A phenylalanine on a loop of the target, a bacterial DUF2272 domain-containing protein, is the landmark of this site, and a 74-residue minibinder gathers its side chains around the ring. All structures and binding effects described here come from computation, not from experiment.

The target sequence is: MGDGWFKVKAKADGDGELKTGFVKSQFLRPPVSDNREKLIASVHKQFTRFKRGLGKENVEPFSGYVEEMWRAIGVNNLDGTDTDVPWSAAAISFMIRKAGDEYSKFRFAAAHSKYVHHAIKARDNDDTSVPFWGYRLHEVRPEIGDTVARDNTNFGPLVTYDVARQLDTYRSHTDIVVQVDTVNNVLLAIGDNVSNSVSVTKYALAPGDFVSDSGLTFAILKNITDGPPAIV

The starting binder is: MVDFDKMTDEEVKEYADNSPYKKSIYKKYLYKLWLKEKGIPESQAVFDIDDPEIQKELVELAKSKGIDISDFLN

Computed backbone of the complex, before any changes:
Amino acid sequence: MGDGWFKVKAKADGDGELKTGFVKSQFLRPPVSDNREKLIASVHKQFTRFKRGLGKENVEPFSGYVEEMWRAIGVNNLDGTDTDVPWSAAAISFMIRKAGDEYSKFRFAAAHSKYVHHAIKARDNDDTSVPFWGYRLHEVRPEIGDTVARDNTNFGPLVTYDVARQLDTYRSHTDIVVQVDTVNNVLLAIGDNVSNSVSVTKYALAPGDFVSDSGLTFAILKNITDGPPAIV
Amino acid sequence: MVDFDKMTDEEVKEYADNSPYKKSIYKKYLYKLWLKEKGIPESQAVFDIDDPEIQKELVELAKSKGIDISDFLN
Repeated sequence: MGDGWFKVKAKADGDGELKTGFVKSQFLRPPVSDNREKLIASVHKQFTRFKRGLGKENVEPFSGYVEEMWRAIGVNNLDGTDTDVPWSAAAISFMIRKAGDEYSKFRFAAAHSKYVHHAIKARDNDDTSVPFWGYRLHEVRPEIGDTVARDNTNFGPLVTYDVARQLDTYRSHTDIVVQVDTVNNVLLAIGDNVSNSVSVTKYALAPGDFVSDSGLTFAILKNITDGPPAIV
Repeated sequence: MVDFDKMTDEEVKEYADNSPYKKSIYKKYLYKLWLKEKGIPESQAVFDIDDPEIQKELVELAKSKGIDISDFLN
């Protein structure tokens, strides 16, 4: 759909090029804020160096890229060949860290639940120094540079927004939104996913262009580096 | 999105079987029914989310309703 939506800003700032579905359109997207564009550039850099989802975690040079992500959160004994240790939260943390100083108060962590909880609490406390605030799916529409969070637990109790507000330890997954396609009612987000690489995941949109609750998505982490959204 | 309170078990099964979200539909439906059975309001439902006893009870509830969740239980 939006082939040119990263290219408008990436041409000004670097070599970012979106993959699959993102880069084939002849139409440019309007830019988002500079802070959001910095995040998207960081995300695209990782996506590109993992060969747009084809670079597997346990093969050089990708295993070393995974090692860099671990080191950035203080874990010095893991790389991509440690295939039984999930690195998806380290990847999200790395992409956000590399997006600039505006993101420096993010809760960088090896578990998605830590920064999802932190973002929800930051909103509860009106803490604008934290670059993402957690919202329920019906409260805000997704935008490029936001992060979506989903329940990744075994079949059992649900991880909901209310669970994530009260607990900081649970299996979840997050991806960074890089495209919102209201024509086809999907959003595209990048993170480490089932392909064991940095790749794209599709999330459904619901009526009104909110993130759909048809899957296990339970929260949006709104990028608030340019201030919190108007809601309700 | 769908209101499970307005659906029969058979309607939920048909909805799930025709959806790419089969796992999430069944997880949400069975957990909602389990909470009702326990008399626990959804707003107060904060548990050890990996509790194997709760999973076991959800499996038994699914069986009692003829809902096959075996593909989701690794």

That ring is the target's Phe155, surrounded by the binder's second helix (Lys23, Tyr26, Lys27, Leu30) and tail (Ile69, Phe72, Leu73). Binder Lys27 also forms a salt bridge with target Asp151, while binder Ile49 lies against target Pro157, Val159 and Tyr170. Each candidate is made from, and compared with, the working design: the best so far, initially this starting binder.

The first candidate, Lys23Arg + Ile54Trp, comes out behind in the prediction. In helix 2, the arginine keeps the lysine's contact with target Phe155 and adds a hydrogen bond to the Thr153 backbone. In helix 3, the tryptophan covers target Gly156 as well as Pro157. But binder Tyr26 leaves Phe155 and Lys27 loses its bond to the target's Asn154 backbone, so the larger side chains may disturb their neighbours.

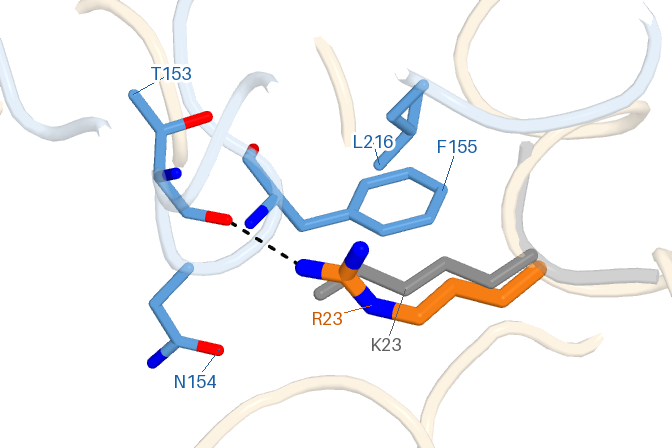
Lys23Arg is shown with the old side chain in gray, the new one in orange, and target Thr153, Asn154, Phe155 and Leu216 in blue. The close-ups each come from a single predicted structure, whose polar contacts are dashed; the discussion ignores those that don't recur across predictions.

Lys27Leu + Ile49Glu falls far behind in the prediction. The model cannot place this binder reliably, so only the old contacts guide us. Leucine cannot reproduce the lysine's salt bridge or its hydrogen bonds to target Thr153 and Asn154, and glutamate brings a charge to the largely nonpolar patch that held Ile49. Either could be costly.

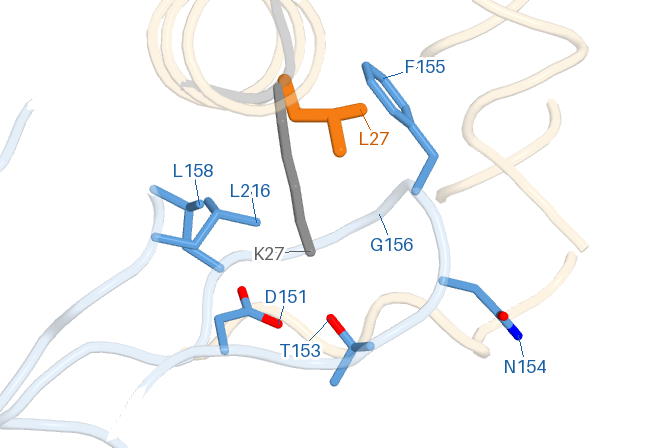
Lys27Leu is laid onto the earlier pose, near target Asp151, Thr153, Asn154 and Phe155.

With Val46Ile + Ile49Asp, the candidate comes out behind. The binder docks differently: its loop residue 46 leaves target Gln166 and Leu167 and only grazes the Phe155 loop, while residue 49 trades its nonpolar patch for packing and a backbone hydrogen bond with Phe155. The cost of burying a carboxylate could explain the move.

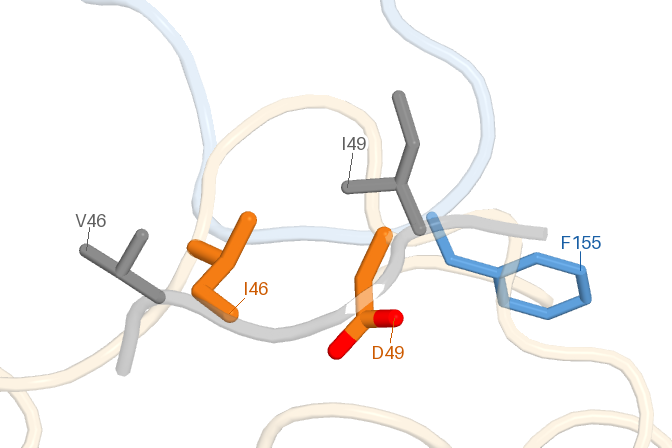
Val46Ile + Ile49Asp appears beside target Phe155, with the old binder laid onto the new pose.

The prediction puts Lys28Tyr + Asp48Glu far behind, and no dependable binding mode emerges. Lys28, in helix 2, lies along target Leu158 and hydrogen-bonds to the backbone of Asp213 and Gly215, whereas the binder's loop residue Asp48 merely brushes Pro157. Losing the lysine looks the likelier cause, since a rigid ring poorly imitates a flexible chain tipped with an amine.

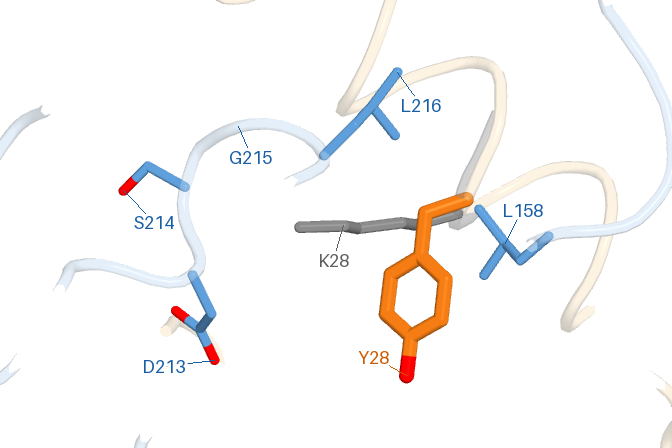
Lys28Tyr is superimposed on the earlier pose, with target Leu158 and Asp213 through Leu216.

Gln55Asn + Leu58His comes out ahead in the prediction. Both sit in helix 3. The shorter asparagine gives up the glutamine's hydrogen bond to the target's Phe155 backbone, and histidine rests on Gly156 as leucine did. The benefit may be indirect, because binder Lys27 now bonds to the backbone of target Gly156 and Pro157 and touches Leu216. This becomes the working design.

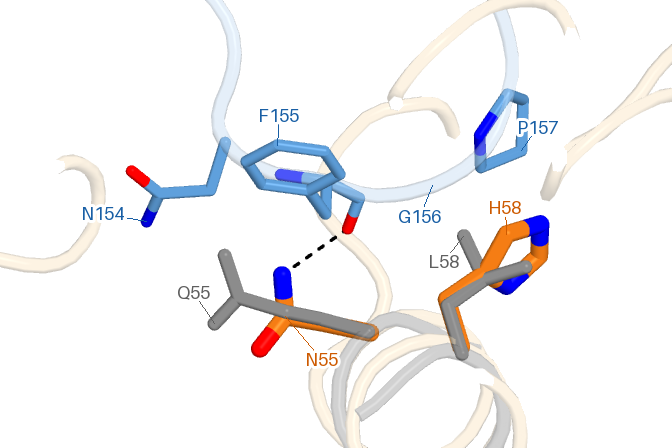
Gln55Asn + Leu58His is drawn with target Asn154 through Pro157, the old binder overlaid on the new pose.

Val46Tyr + His58Tyr lands behind the new working design. Tyr46 finds no lasting partner where valine touched target Gln166 and Leu167. Tyr58 reaches Pro157 as well as Gly156, but binder Lys27 loses the contacts it has just gained, perhaps because the larger ring alters the fit against that loop.

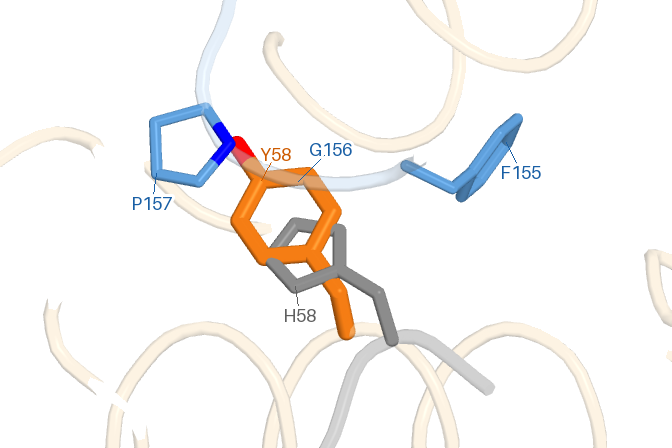
His58Tyr is shown against target Phe155, Gly156 and Pro157.

For Tyr21Ala + Leu30Ile, the predicted result is far behind, with no trustworthy placement. Alanine removes a binder loop ring that rests on target Ser214 and Gly215, and isoleucine puts a beta-branched side chain into helix 2 where leucine meets Phe155. Lost packing at either spot could be responsible.

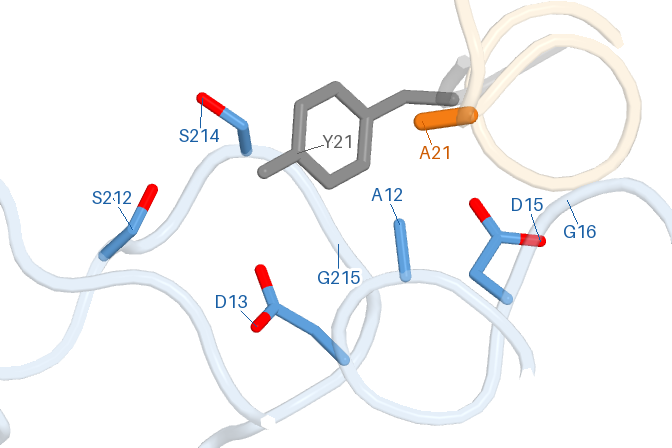
Tyr21Ala is laid onto the earlier pose, near target Asp13, Asp15, Ser214 and Gly215.

Lys27Leu + His58Leu comes out far behind. The binder shifts to another pose, in which both leucines touch only target Phe155. Position 58 leaves Gly156, and position 27 loses its hydrogen bonds along the target loop and its packing against Leu158 and Leu216. Since Leu58 simply restores the starting residue, suspicion falls mainly on the missing lysine.

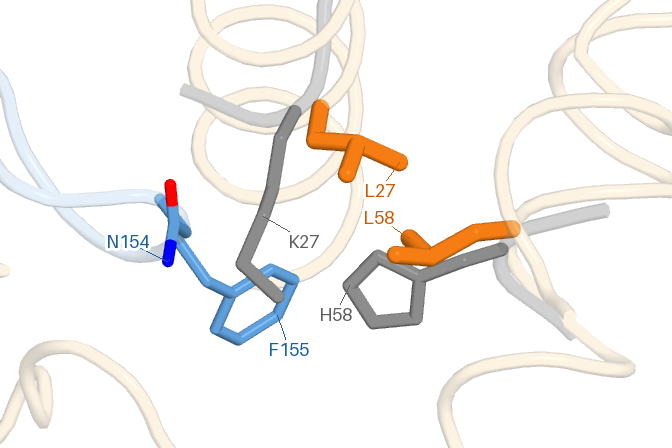
Lys27Leu + His58Leu appears with target Asn154 and Phe155, the old binder laid onto the new pose.

Tyr26Leu + Asp50Ala ends up behind in the prediction. Leucine still meets target Phe155, as the tyrosine did. In the binder loop, however, Asp50 has a salt bridge to target Arg171, and alanine offers no stable contact in exchange. Binder Lys27 also loses its bond to the target's Gly156 backbone, so the cost may be largely polar.

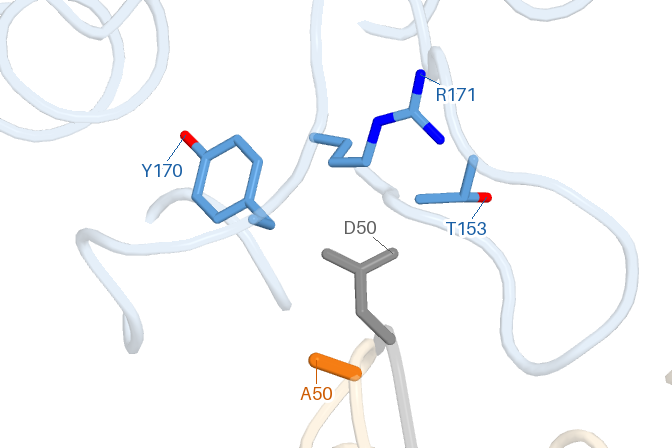
Asp50Ala is shown near target Thr153, Tyr170 and Arg171.

The prediction leaves Lys28Val + Asp50Ser far behind, and the binder's position is uncertain. Valine cannot make the lysine's hydrogen bonds to the target backbone from Asp213 to Gly215, nor can serine form a salt bridge with Arg171. The resemblance to the Lys28Tyr candidate points to the lysine, though neither isolates it.

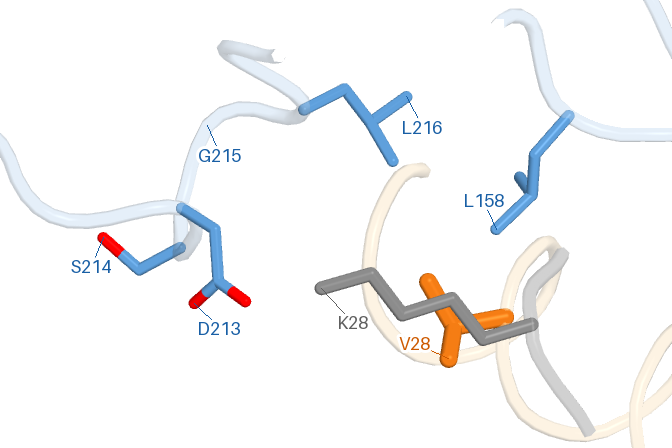
Lys28Val is drawn with target Leu158 and Asp213 through Leu216.

Asn55Asp + Phe72Met comes out behind. Binder Asn55 only grazes target Asn154 and Phe155, while Phe72, in the tail, lies against the Phe155 ring; neither replacement keeps a lasting contact. Binder Lys27 also loses its bond to the target's Pro157 backbone, and Ile49 slips from target Thr153 and Val163. A looser enclosure of Phe155, or a charge with no partner, may be the cause.

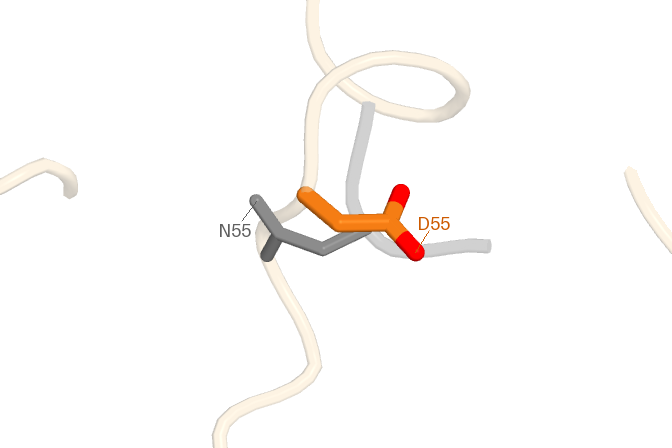
Asn55Asp is shown with the old binder laid onto the new pose and no target residue near enough to draw.

With Ser43Asp + Asp50Asn, the candidate comes out ahead. Asn50 exchanges the salt bridge to target Arg171 for a hydrogen bond to the Thr169 backbone, so that bridge appears dispensable; an amide may reach a partner that alanine and serine cannot. Binder loop residue 43, previously without a steady partner, just skims target Asp162. Binder Ala45 settles against target Asp162 and Val163, although Lys27 lets go of Gly156 and Pro157. Both mutations are carried forward.

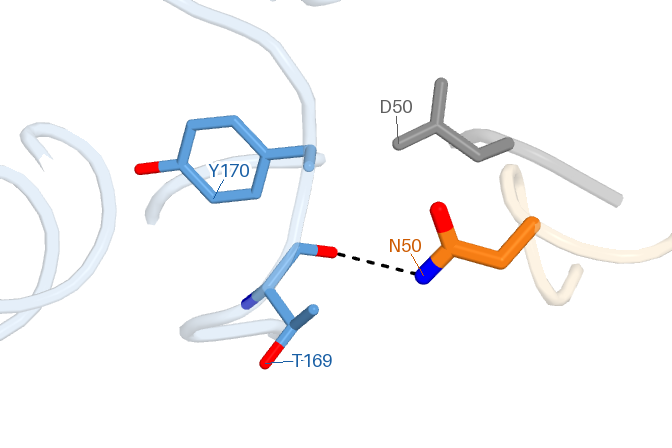
Asp50Asn appears beside target Thr169 and Tyr170, with the old binder overlaid on the new pose.

Ala45Asp + Leu73Ile moves ahead in the prediction. Where alanine lay against target Asp162 and Val163, the aspartate keeps Val163 and adds packing and a hydrogen bond with Thr160, which may outweigh the repulsion from nearby Asp162. In the tail, isoleucine brushes target Phe155 as lightly as leucine did. Binder Lys23 and Tyr26 return to that ring, while Tyr21 and Ser24 each give up a hydrogen bond, to target Asp13 and Asp15 respectively. The working design takes on both mutations.

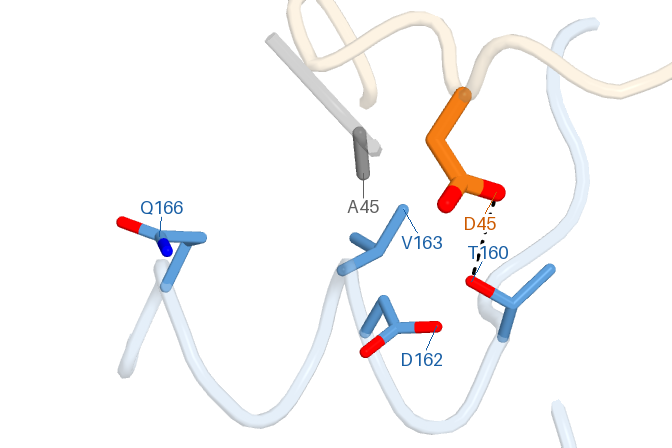
Ala45Asp is shown with target Thr160, Asp162, Val163 and Gln166.

The prediction places Lys28Ile + Ile49Met far behind. The binder adopts a different pose, with residue 28 leaving target Leu158, Asp213 and Gly215 to lie on Leu167 and Tyr170. Those belong to the patch that held Ile49, and the methionine ends up against target Arg171 instead. Without an amine to hold it to the target backbone, position 28 may simply seek out a nonpolar surface.

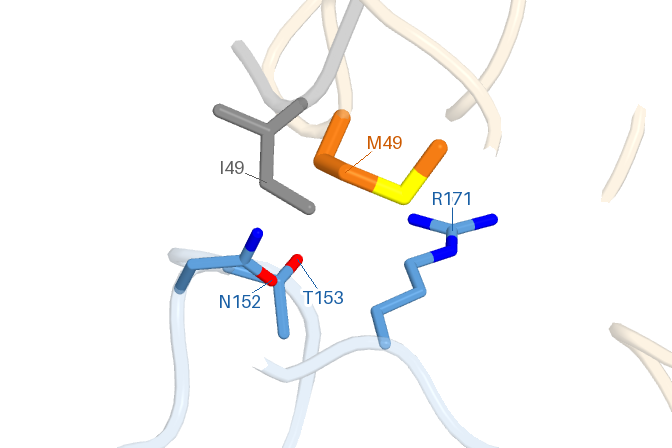
Ile49Met is drawn with target Asn152, Thr153 and Arg171, the old binder laid onto the new pose.

Phe47Tyr + Ile54Val comes out far behind in the prediction. In the binder loop, tyrosine keeps the phenylalanine's contact with target Val163, leaves Gln166 and bonds to the Leu158 backbone. Valine rests on target Pro157 as isoleucine did. Binder Lys23 and Tyr26 come off Phe155 and Lys27 loses its bond to the target's Thr153 backbone, but Lys23 gains new bonds nearby, so the contacts do not readily explain so large a drop.

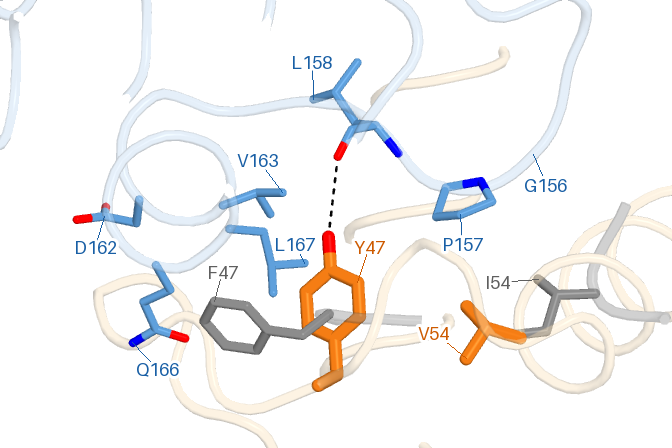
Phe47Tyr + Ile54Val appears with target Pro157, Leu158, Val163 and Gln166.

With Asp45Tyr + Ile73Thr, the candidate falls far behind. Tyrosine lies on target Val163 and Gln166 but forfeits the aspartate's hydrogen bond to Thr160, and threonine skims Asn154 instead of Phe155. Binder Lys23 and Tyr26 again leave the ring, and Lys27 loses its bond to the target's Asn154 backbone. Extra packing by binder Phe47, Ile49 and His58 apparently does not compensate.

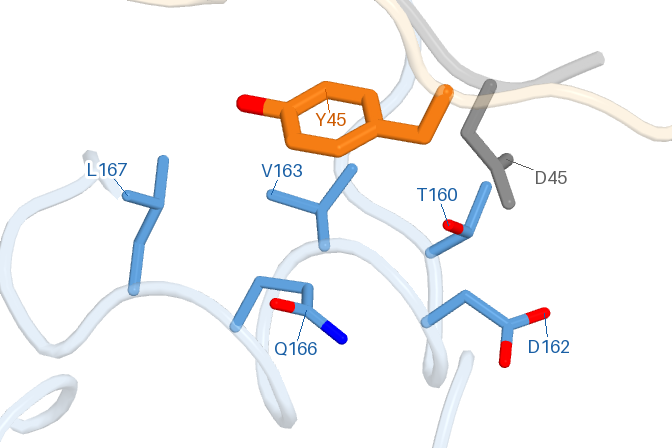
Asp45Tyr is shown with target Thr160, Asp162, Val163, Gln166 and Leu167.

The best design overall carries Ser43Asp + Ala45Asp + Asp50Asn + Gln55Asn + Leu58His + Leu73Ile. It comes out far ahead of the starting binder in the prediction, and its interface is modelled with confidence.

Its sequence is: MVDFDKMTDEEVKEYADNSPYKKSIYKKYLYKLWLKEKGIPEDQDVFDINDPEINKEHVELAKSKGIDISDFIN

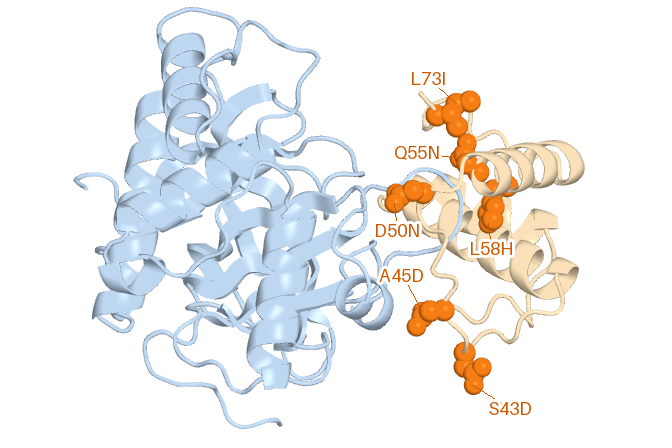
The whole final complex is shown with the target in pale blue, the binder in pale orange, and the side chains that differ from the start as orange spheres.

The predictions favor a binder that encloses target Phe155 with aromatic and aliphatic side chains, here from positions 23, 26, 30, 58, 69 and 72, and holds the neighbouring loops with two lysines. Binder Lys27 pairs with target Asp151 and bonds to Thr153 and Asn154, while binder Lys28 reaches the backbone of target Asp213 and Gly215. Every candidate that replaces either lysine comes out far behind. The predictions also favor keeping the binder's Tyr21 over target Ser214 and Gly215, Phe47 on Val163, and Ile49 in the nonpolar patch around Pro157, Val159 and Tyr170.

Around that core, they favor compact polar side chains with a hydrogen-bonding partner on the target: aspartate at 45 for Thr160, and asparagines at 50 and 55 for the backbone of Thr169 and Phe155. They argue against an acid at 49, and against added bulk at 46 or tyrosine at 45, 47 or 58. Because every mutation arrives with a partner, each preference for a single position remains an inference.